# Substitutions in a minibinder against a bacterial UPF0033 domain

The starting design was a helical minibinder of 78 residues, modelled against a bacterial UPF0033 domain-containing protein.

Target sequence: MKLKTIDARGRSCPEPVLMTKKAVALNSEGIQVLVDNTTACENIKRFGSHSGYKVEVAEKGEDFVLTLKK

Starting binder: SSFVDVILEDMRRLGPRNVAYVVERAIEMVRRHDPRRPEENERRLREFLRMVEEDPSPSLYPIYMELLIDVLREIAQQ

Structure prediction before any mutation:
Amino acid sequence: MKLKTIDARGRSCPEPVLMTKKAVALNSEGIQVLVDNTTACENIKRFGSHSGYKVEVAEKGEDFVLTLKK
Amino acid sequence: SSFVDVILEDMRRLGPRNVAYVVERAIEMVRRHDPRRPEENERRLREFLRMVEEDPSPSLYPIYMELLIDVLREIAQQ
């Protein structure tokens, strides 16, 4: 099974969280989100955990890949 | 920068239950006082406001407050 990946790198706060919120509404199995800074990473973690997702974070060079699944 | 400090102080005084109101104040102050990117920063804050209005659960308010702080920090760093 392969999750939809959205690329939120280069986006200013709060756009990465907004993109994540929209994407999970359209992808019930979950998503992966690519971000390029710790602020976006932490905010997406907070949102995902509050919304009932299991959130995993992996580093990819200087970027982060967050996986949100139920 | 100084208008951002005013907004941050309003946030601390009003608490997380007033996030949408604080965001509306932030939009107005960006329009009046942001010398660099007032249209871009207003757009960012209006998208934030829309997110808050679409999902106004009180349990999300602390999360929204942390997010707004980060938006305001980015605006101040421009």

All structures and outcomes here were computed from predicted interfaces rather than measured. Target residues are labelled as such, and all others belong to the binder.

The binder met the target with helices 3 and 4. Phe48, Met51, Leu67 and Val71 covered a largely nonpolar patch formed by target Cys13, Pro14, Val17 and Leu18, while Leu60 and Ile63 rested against target His50. Around these contacts, Arg44 and Glu74 hydrogen-bonded to the backbone of target Cys13, Ser59 to target His50, and Asp70 to target Asn43. Asp55, in the connecting loop, formed a salt bridge with target Lys21.

## Trial 1: Leu60→Glu

Leu60, early in helix 4, lay against target His50. The glutamate variant was predicted to bind less tightly than the starting design. Glu60 only grazed target Lys21 and His50, suggesting that a carboxylate was a poor replacement for nonpolar packing.

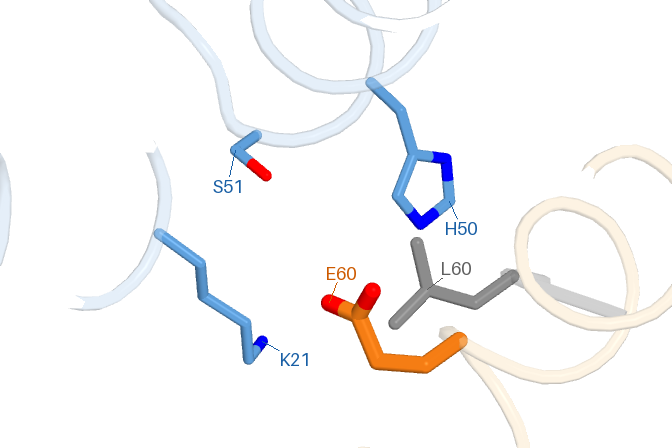
Leu60→Glu, with the old side chain gray, the new one orange, and target Lys21, His50 and Ser51 blue. Dashes in these pictures mark polar contacts in a single prediction; the text counts only contacts that most of the models share.

## Trial 2: Ser59→His + Ile63→Asn + Leu67→Gly + Glu74→Val

These helix 4 residues spanned the site from target His50 to Cys13. Against the starting design, the combination likely lost heavily on predicted binding. The variant could not be placed reliably, so its contacts were unknown. Stripping away two hydrophobic side chains was one plausible cause.

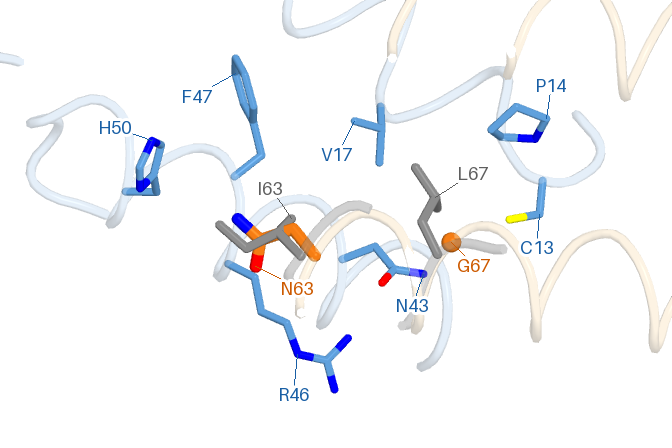
Ile63→Asn and Leu67→Gly, laid onto the earlier design's pose beside target Cys13, Pro14, Val17, Asn43, Arg46 and His50.

## Trial 3: Met51→Leu + Leu60→Met

Met51, in helix 3, touched target Leu18 and Lys21, and Leu60 touched target His50. Modelled engagement intensified, and this variant became the current lead. Leu51 kept the same partners, while Met60 also reached target Phe47. That added packing by a flexible side chain may have outweighed the loss of the Asp55 salt bridge, though neither substitution was tested alone.

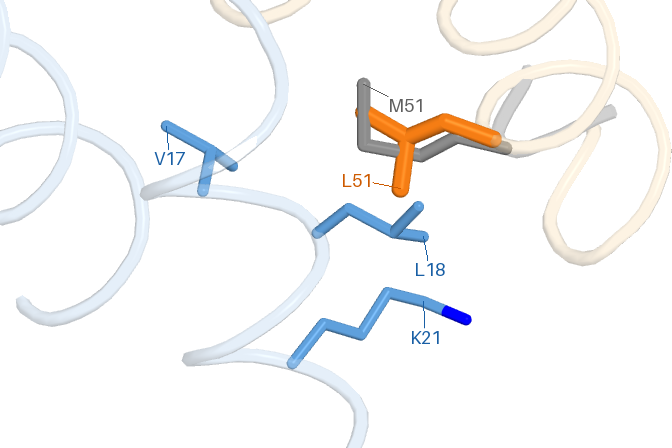
Met51→Leu beside target Val17, Leu18 and Lys21.

## Trial 4: Glu47→Leu + Leu51→Met + Glu66→Arg + Asp70→Asn

Glu47 sat near the like-charged target Glu15, and Leu51 touched target Leu18 and Lys21. Glu66 and Asp70 both contacted target Arg46. The variant was expected to bind about as well as the current lead, which was retained. Leu47 packed against target Glu15 and Leu18, while Asn70 kept the hydrogen bond to target Asn43 but lost a salt bridge to target Arg46. Gains and losses may have cancelled.

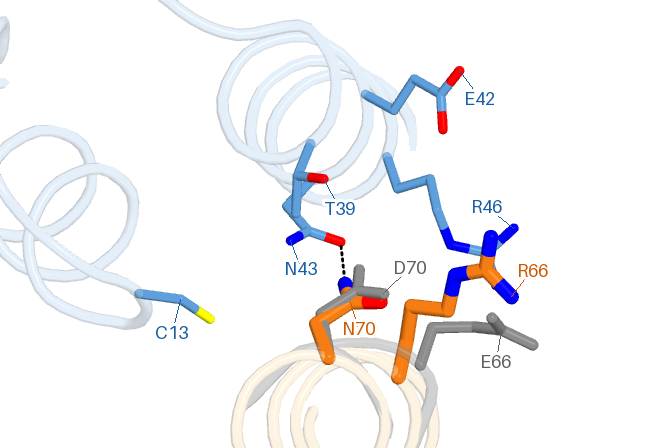
Asp70→Asn and Glu66→Arg near target Thr39, Asn43 and Arg46.

## Trial 5: Glu66→Arg

Glu66, in helix 4, leaned on target Arg46. Arginine alone likely won on predicted binding and was carried forward. Arg66 still lay against target Arg46, now bringing two positive charges together, so the contacts did not explain the gain.

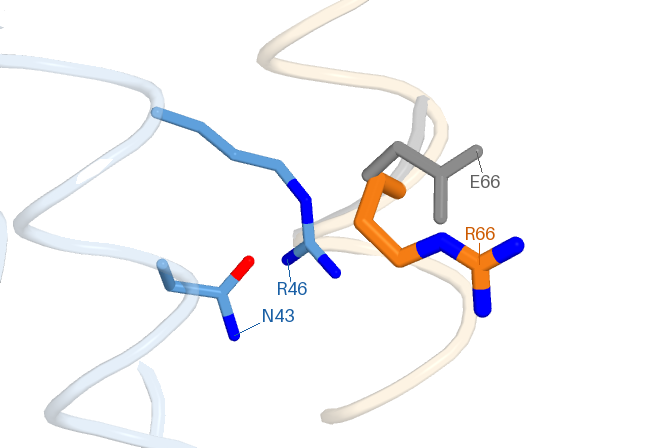
Glu66→Arg beside target Asn43 and Arg46.

## Trial 6: Phe48→Leu

Phe48, in helix 3, rested on target Pro14. Computed engagement strengthened, and Leu48 joined the current lead. Leucine scarcely reached that proline, and Leu67 and Val71 also lost some packing. The smaller residue may have let the helices settle better, but the contacts offered no clear reason.

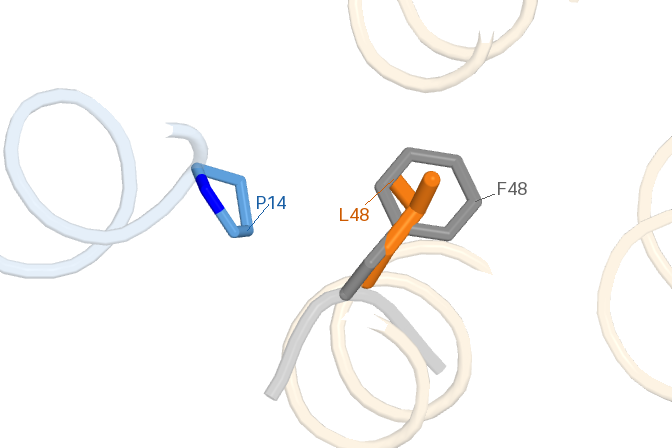
Phe48→Leu beside target Pro14.

## Trial 7: Leu51→Tyr + Val71→Pro

Leu51 contacted target Leu18 and Lys21, and Val71 contacted target Cys13. The variant was predicted to bind far less tightly than the current lead. Tyr51 hydrogen-bonded to the backbone of target Leu18 and reached target Lys22, while Pro71 kept valine's contact. Proline lacks a backbone amide hydrogen and may have disturbed helix 4, and the tyrosine ring may have been too bulky.

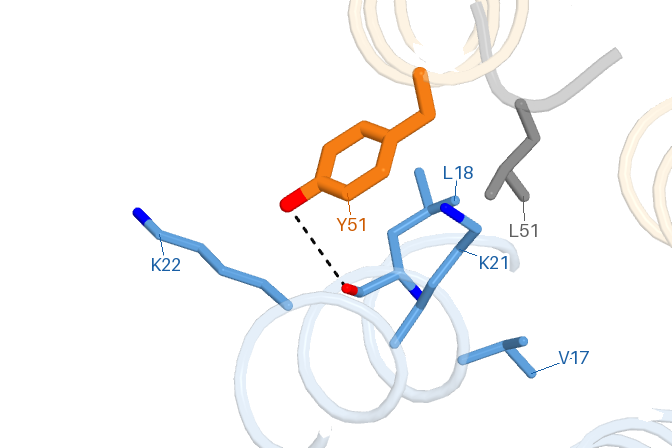
Leu51→Tyr among target Val17, Leu18, Lys21 and Lys22.

## Trial 8: Leu51→Phe + Leu67→Gly

Leu51 lay on target Leu18 and Lys21, and Leu67 sat among target Pro14, Val17 and Asn43. Against the current lead, the pair likely lost by a wide margin on modelled binding. Phe51 kept leucine's partners, but Gly67 merely brushed target Pro14. Glycine probably left a central cavity and loosened the helix.

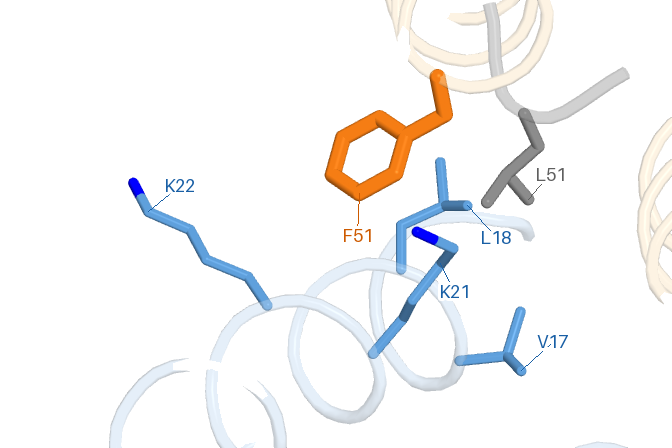
Leu51→Phe among target Val17, Leu18, Lys21 and Lys22.

## Trial 9: Glu47→Leu + Leu51→Met + Arg66→Gln + Asp70→Ser

Glu47 and Leu51 shared target Leu18, Arg66 touched target Arg46, and Asp70 met target Thr39 and Asn43. Predicted engagement persisted essentially unchanged, so the current lead stayed. Leu47 and Met51 added packing on target Glu15 and Pro14, respectively. The shorter Ser70 kept its hydrogen bond but left target Thr39, and the helix 4 changes perhaps offset a gain on helix 3.

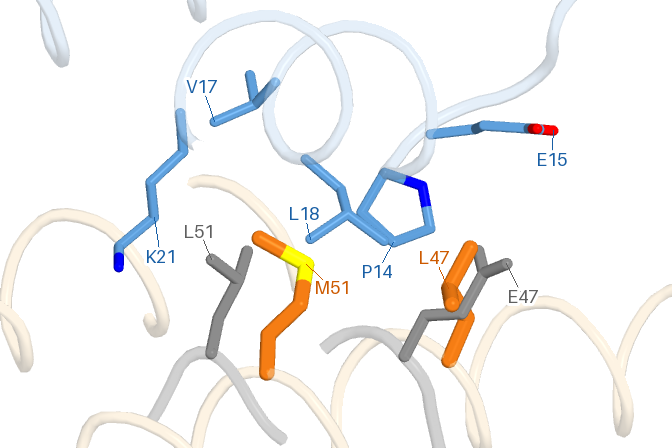
Glu47→Leu and Leu51→Met facing target Pro14, Glu15, Val17, Leu18 and Lys21.

## Trial 10: Leu51→Met

Leu51, against target Leu18 and Lys21, was now changed alone. The variant was expected to bind about as well as the current lead and was not kept. Met51 covered target Pro14, Val17 and Leu18, while the salt bridge to target Lys21 passed from Glu54 to Asp55. The two hydrophobic residues appeared interchangeable here.

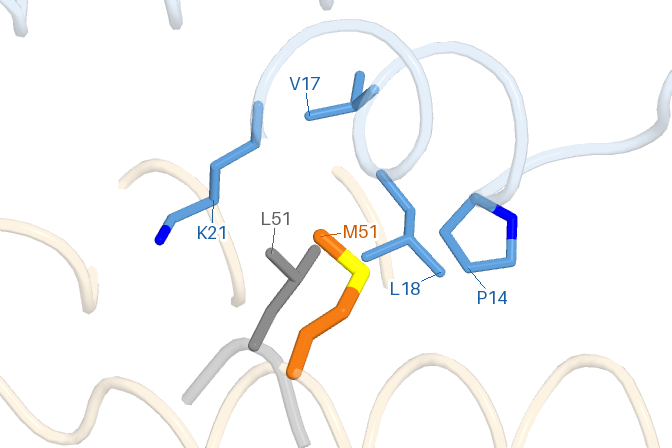
Leu51→Met beside target Pro14, Val17, Leu18 and Lys21.

## Trial 11: Met11→Ala + Arg37→His + Glu47→Leu + Leu51→Met

Met11 in helix 1 and Arg37 in a loop had no lasting target contact. Glu47 touched target Pro14 and Leu18 close to target Glu15, and Leu51 touched target Leu18 and Lys21. Modelled engagement intensified, and all four substitutions were carried forward.

Leu47 and Met51 together covered target Pro14, Glu15, Val17 and Leu18, and Asp55 regained its salt bridge. Replacing charge repulsion with packing at position 47 was a plausible reason, though the two substitutions outside the interface could also have contributed.

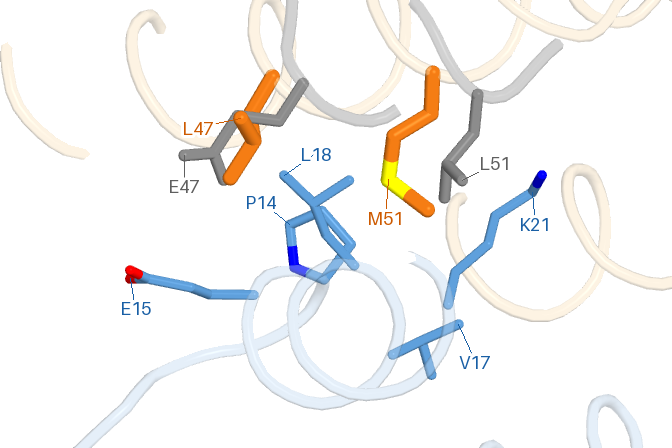
Glu47→Leu and Leu51→Met with target Pro14, Glu15, Val17, Leu18 and Lys21.

## Trial 12: Leu48→Met + Ile63→Met

Leu48 grazed target Pro14, and Ile63 rested on target His50. Computed engagement waned sharply. Met48 packed against the proline, Met63 shifted to target Arg46 and Phe47, and Leu47 lost target Glu15 and Leu18. The longer side chains may have made their contacts by displacing better ones.

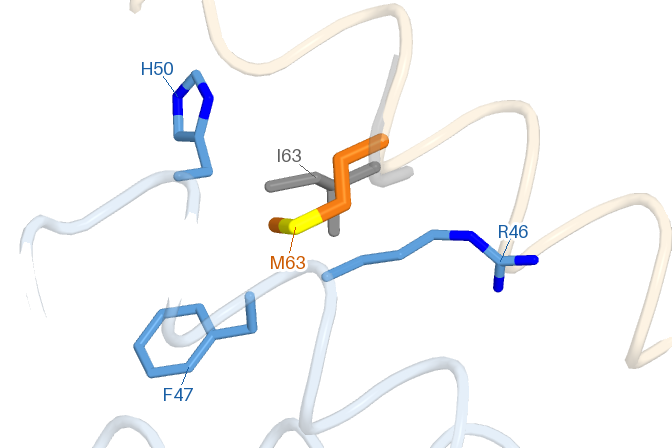
Ile63→Met beside target Arg46, Phe47 and His50.

## Trial 13: Val22→Ile + Gln77→Arg

Neither Val22 in helix 2 nor Gln77 at the end of helix 4 consistently touched the target. The variant was predicted to bind about as well as the current lead and was set aside. Both new residues stayed off the interface, which probably explained the tie.

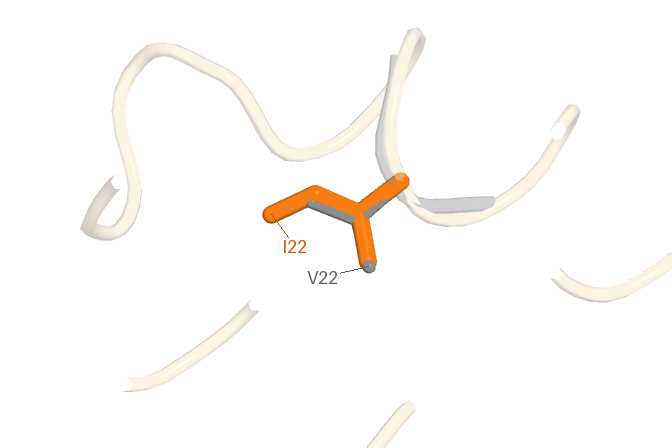
Val22→Ile, with no target residue near enough to draw.

## Trial 14: Glu40→Asp + Leu67→Pro

Glu40, in helix 3, skimmed target Ser12, while Leu67 contacted target Cys13, Pro14, Val17 and Asn43. Against the current lead, the pair likely lost heavily on predicted binding. Asp40 had no stable contact, and Pro67 retained only target Asn43. Proline probably both uncovered the nonpolar patch and distorted helix 4.

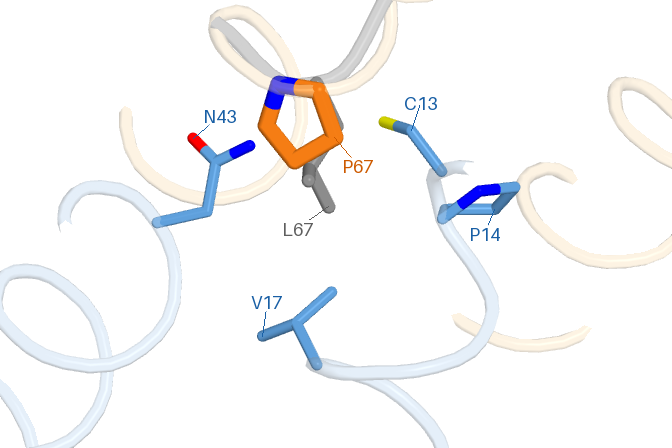
Leu67→Pro among target Cys13, Pro14, Val17 and Asn43.

## Trial 15: Arg44→Ala + Asp70→Leu

Arg44 hydrogen-bonded to the backbone of target Cys13, and Asp70 to target Asn43. Modelled engagement fell steeply. Both replacements made only glancing contacts, and neither side chain could hydrogen-bond. A new salt bridge from binder Arg43 to target Glu15 apparently could not make up for these polar anchors.

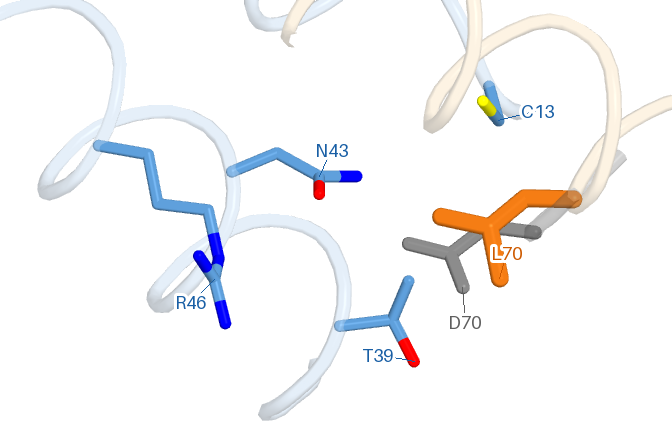
Asp70→Leu near target Cys13, Thr39, Asn43 and Arg46.

## Trial 16: Arg44→Met + Leu47→Arg + Arg66→Gln + Asp70→Asn

Arg44 and Asp70 held those same hydrogen bonds, Leu47 covered target Pro14, Glu15 and Leu18, and Arg66 touched target Arg46. The variant was expected to bind far less tightly than the current lead. Gln66 and Asn70 kept their partners, but Met44 lost the backbone hydrogen bond. Arg47 formed a salt bridge with target Glu15 while giving up target Leu18. The helix 3 changes therefore seemed the likelier cause.

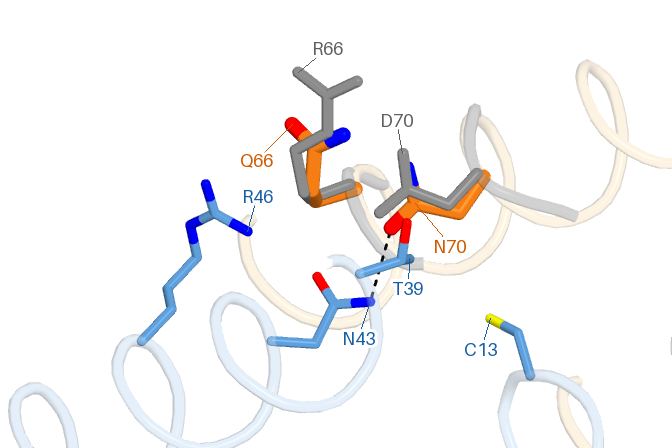
Asp70→Asn and Arg66→Gln near target Cys13, Thr39, Asn43 and Arg46.

## Trial 17: Arg66→Lys + Leu67→Met

Arg66 lay beside target Arg46, and Leu67 covered the central patch. Against the current lead, the pair likely tied on computed binding and was not adopted. Lys66 formed a salt bridge with target Glu42 and a hydrogen bond with target Asn43, without net benefit. Met67 kept all of leucine's contacts, suggesting that a hydrophobic residue of similar size could serve.

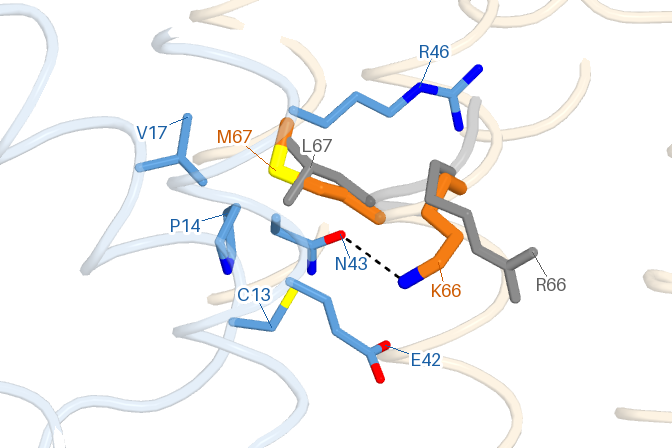
Leu67→Met and Arg66→Lys with target Cys13, Pro14, Val17, Glu42, Asn43 and Arg46.

## Trial 18: Leu48→Ile + Asp55→Arg

Leu48 lightly touched target Pro14, and Asp55 paired with target Lys21. Predicted engagement waned. Ile48 packed against the proline, but Arg55 made no lasting contact. Reversing the charge near a lysine was a plausible cause, although the β-branched isoleucine may also have altered the fit.

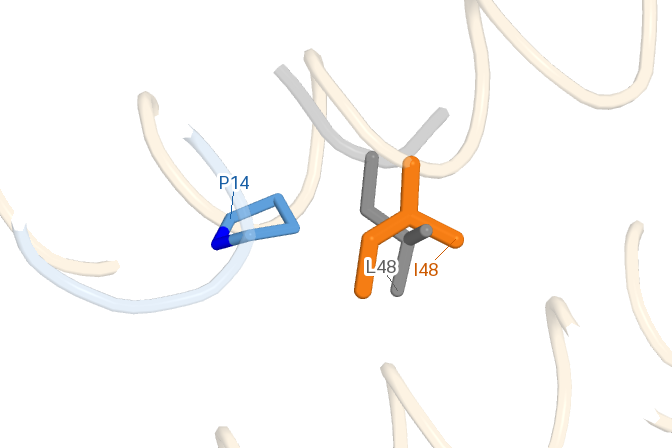
Leu48→Ile beside target Pro14.

## The final design

The best design overall came from trial 11. It carried Met11→Ala + Arg37→His + Glu47→Leu + Phe48→Leu + Leu60→Met + Glu66→Arg, with position 51 back at methionine. Its interface was modelled with confidence, and its predicted binding was far better than that of the starting design.

Final binder: SSFVDVILEDARRLGPRNVAYVVERAIEMVRRHDPRHPEENERRLRLLLRMVEEDPSPSMYPIYMRLLIDVLREIAQQ

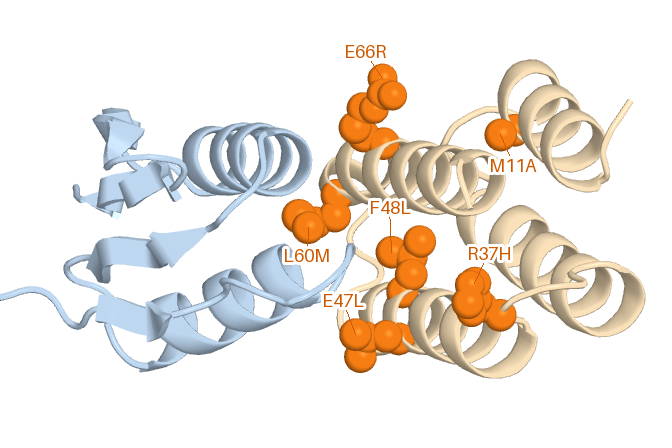
The final complex, with the target pale blue, the binder pale orange, and side chains that differ from the start as orange spheres.

## What this target wants from a binder

The predictions favored medium-sized hydrophobic side chains over target Pro14, Val17 and Leu18: leucine at 47, and leucine or methionine at 51 and 67. Leucine was preferred to phenylalanine at 48, despite making less contact. In the best design, Met60 and Ile63 extended the packing to the area of target Phe47 and His50, and Val71 covered target Cys13.

Around that core, the favored designs kept polar partners: Arg44 for the backbone of target Cys13, an acid such as Asp55 for target Lys21, Ser59 for target His50, and a hydrogen-bonding residue at 70 for target Asn43. Arginine outranked glutamate at 66 despite the neighboring positive charge.

The predictions argued against glutamate at 60 and, from combined substitutions only, against glycine or proline on the binding face of helix 4, aromatic rings at 51, methionines at both 48 and 63, a positive charge at 55, and nonpolar replacements at 44 and 70.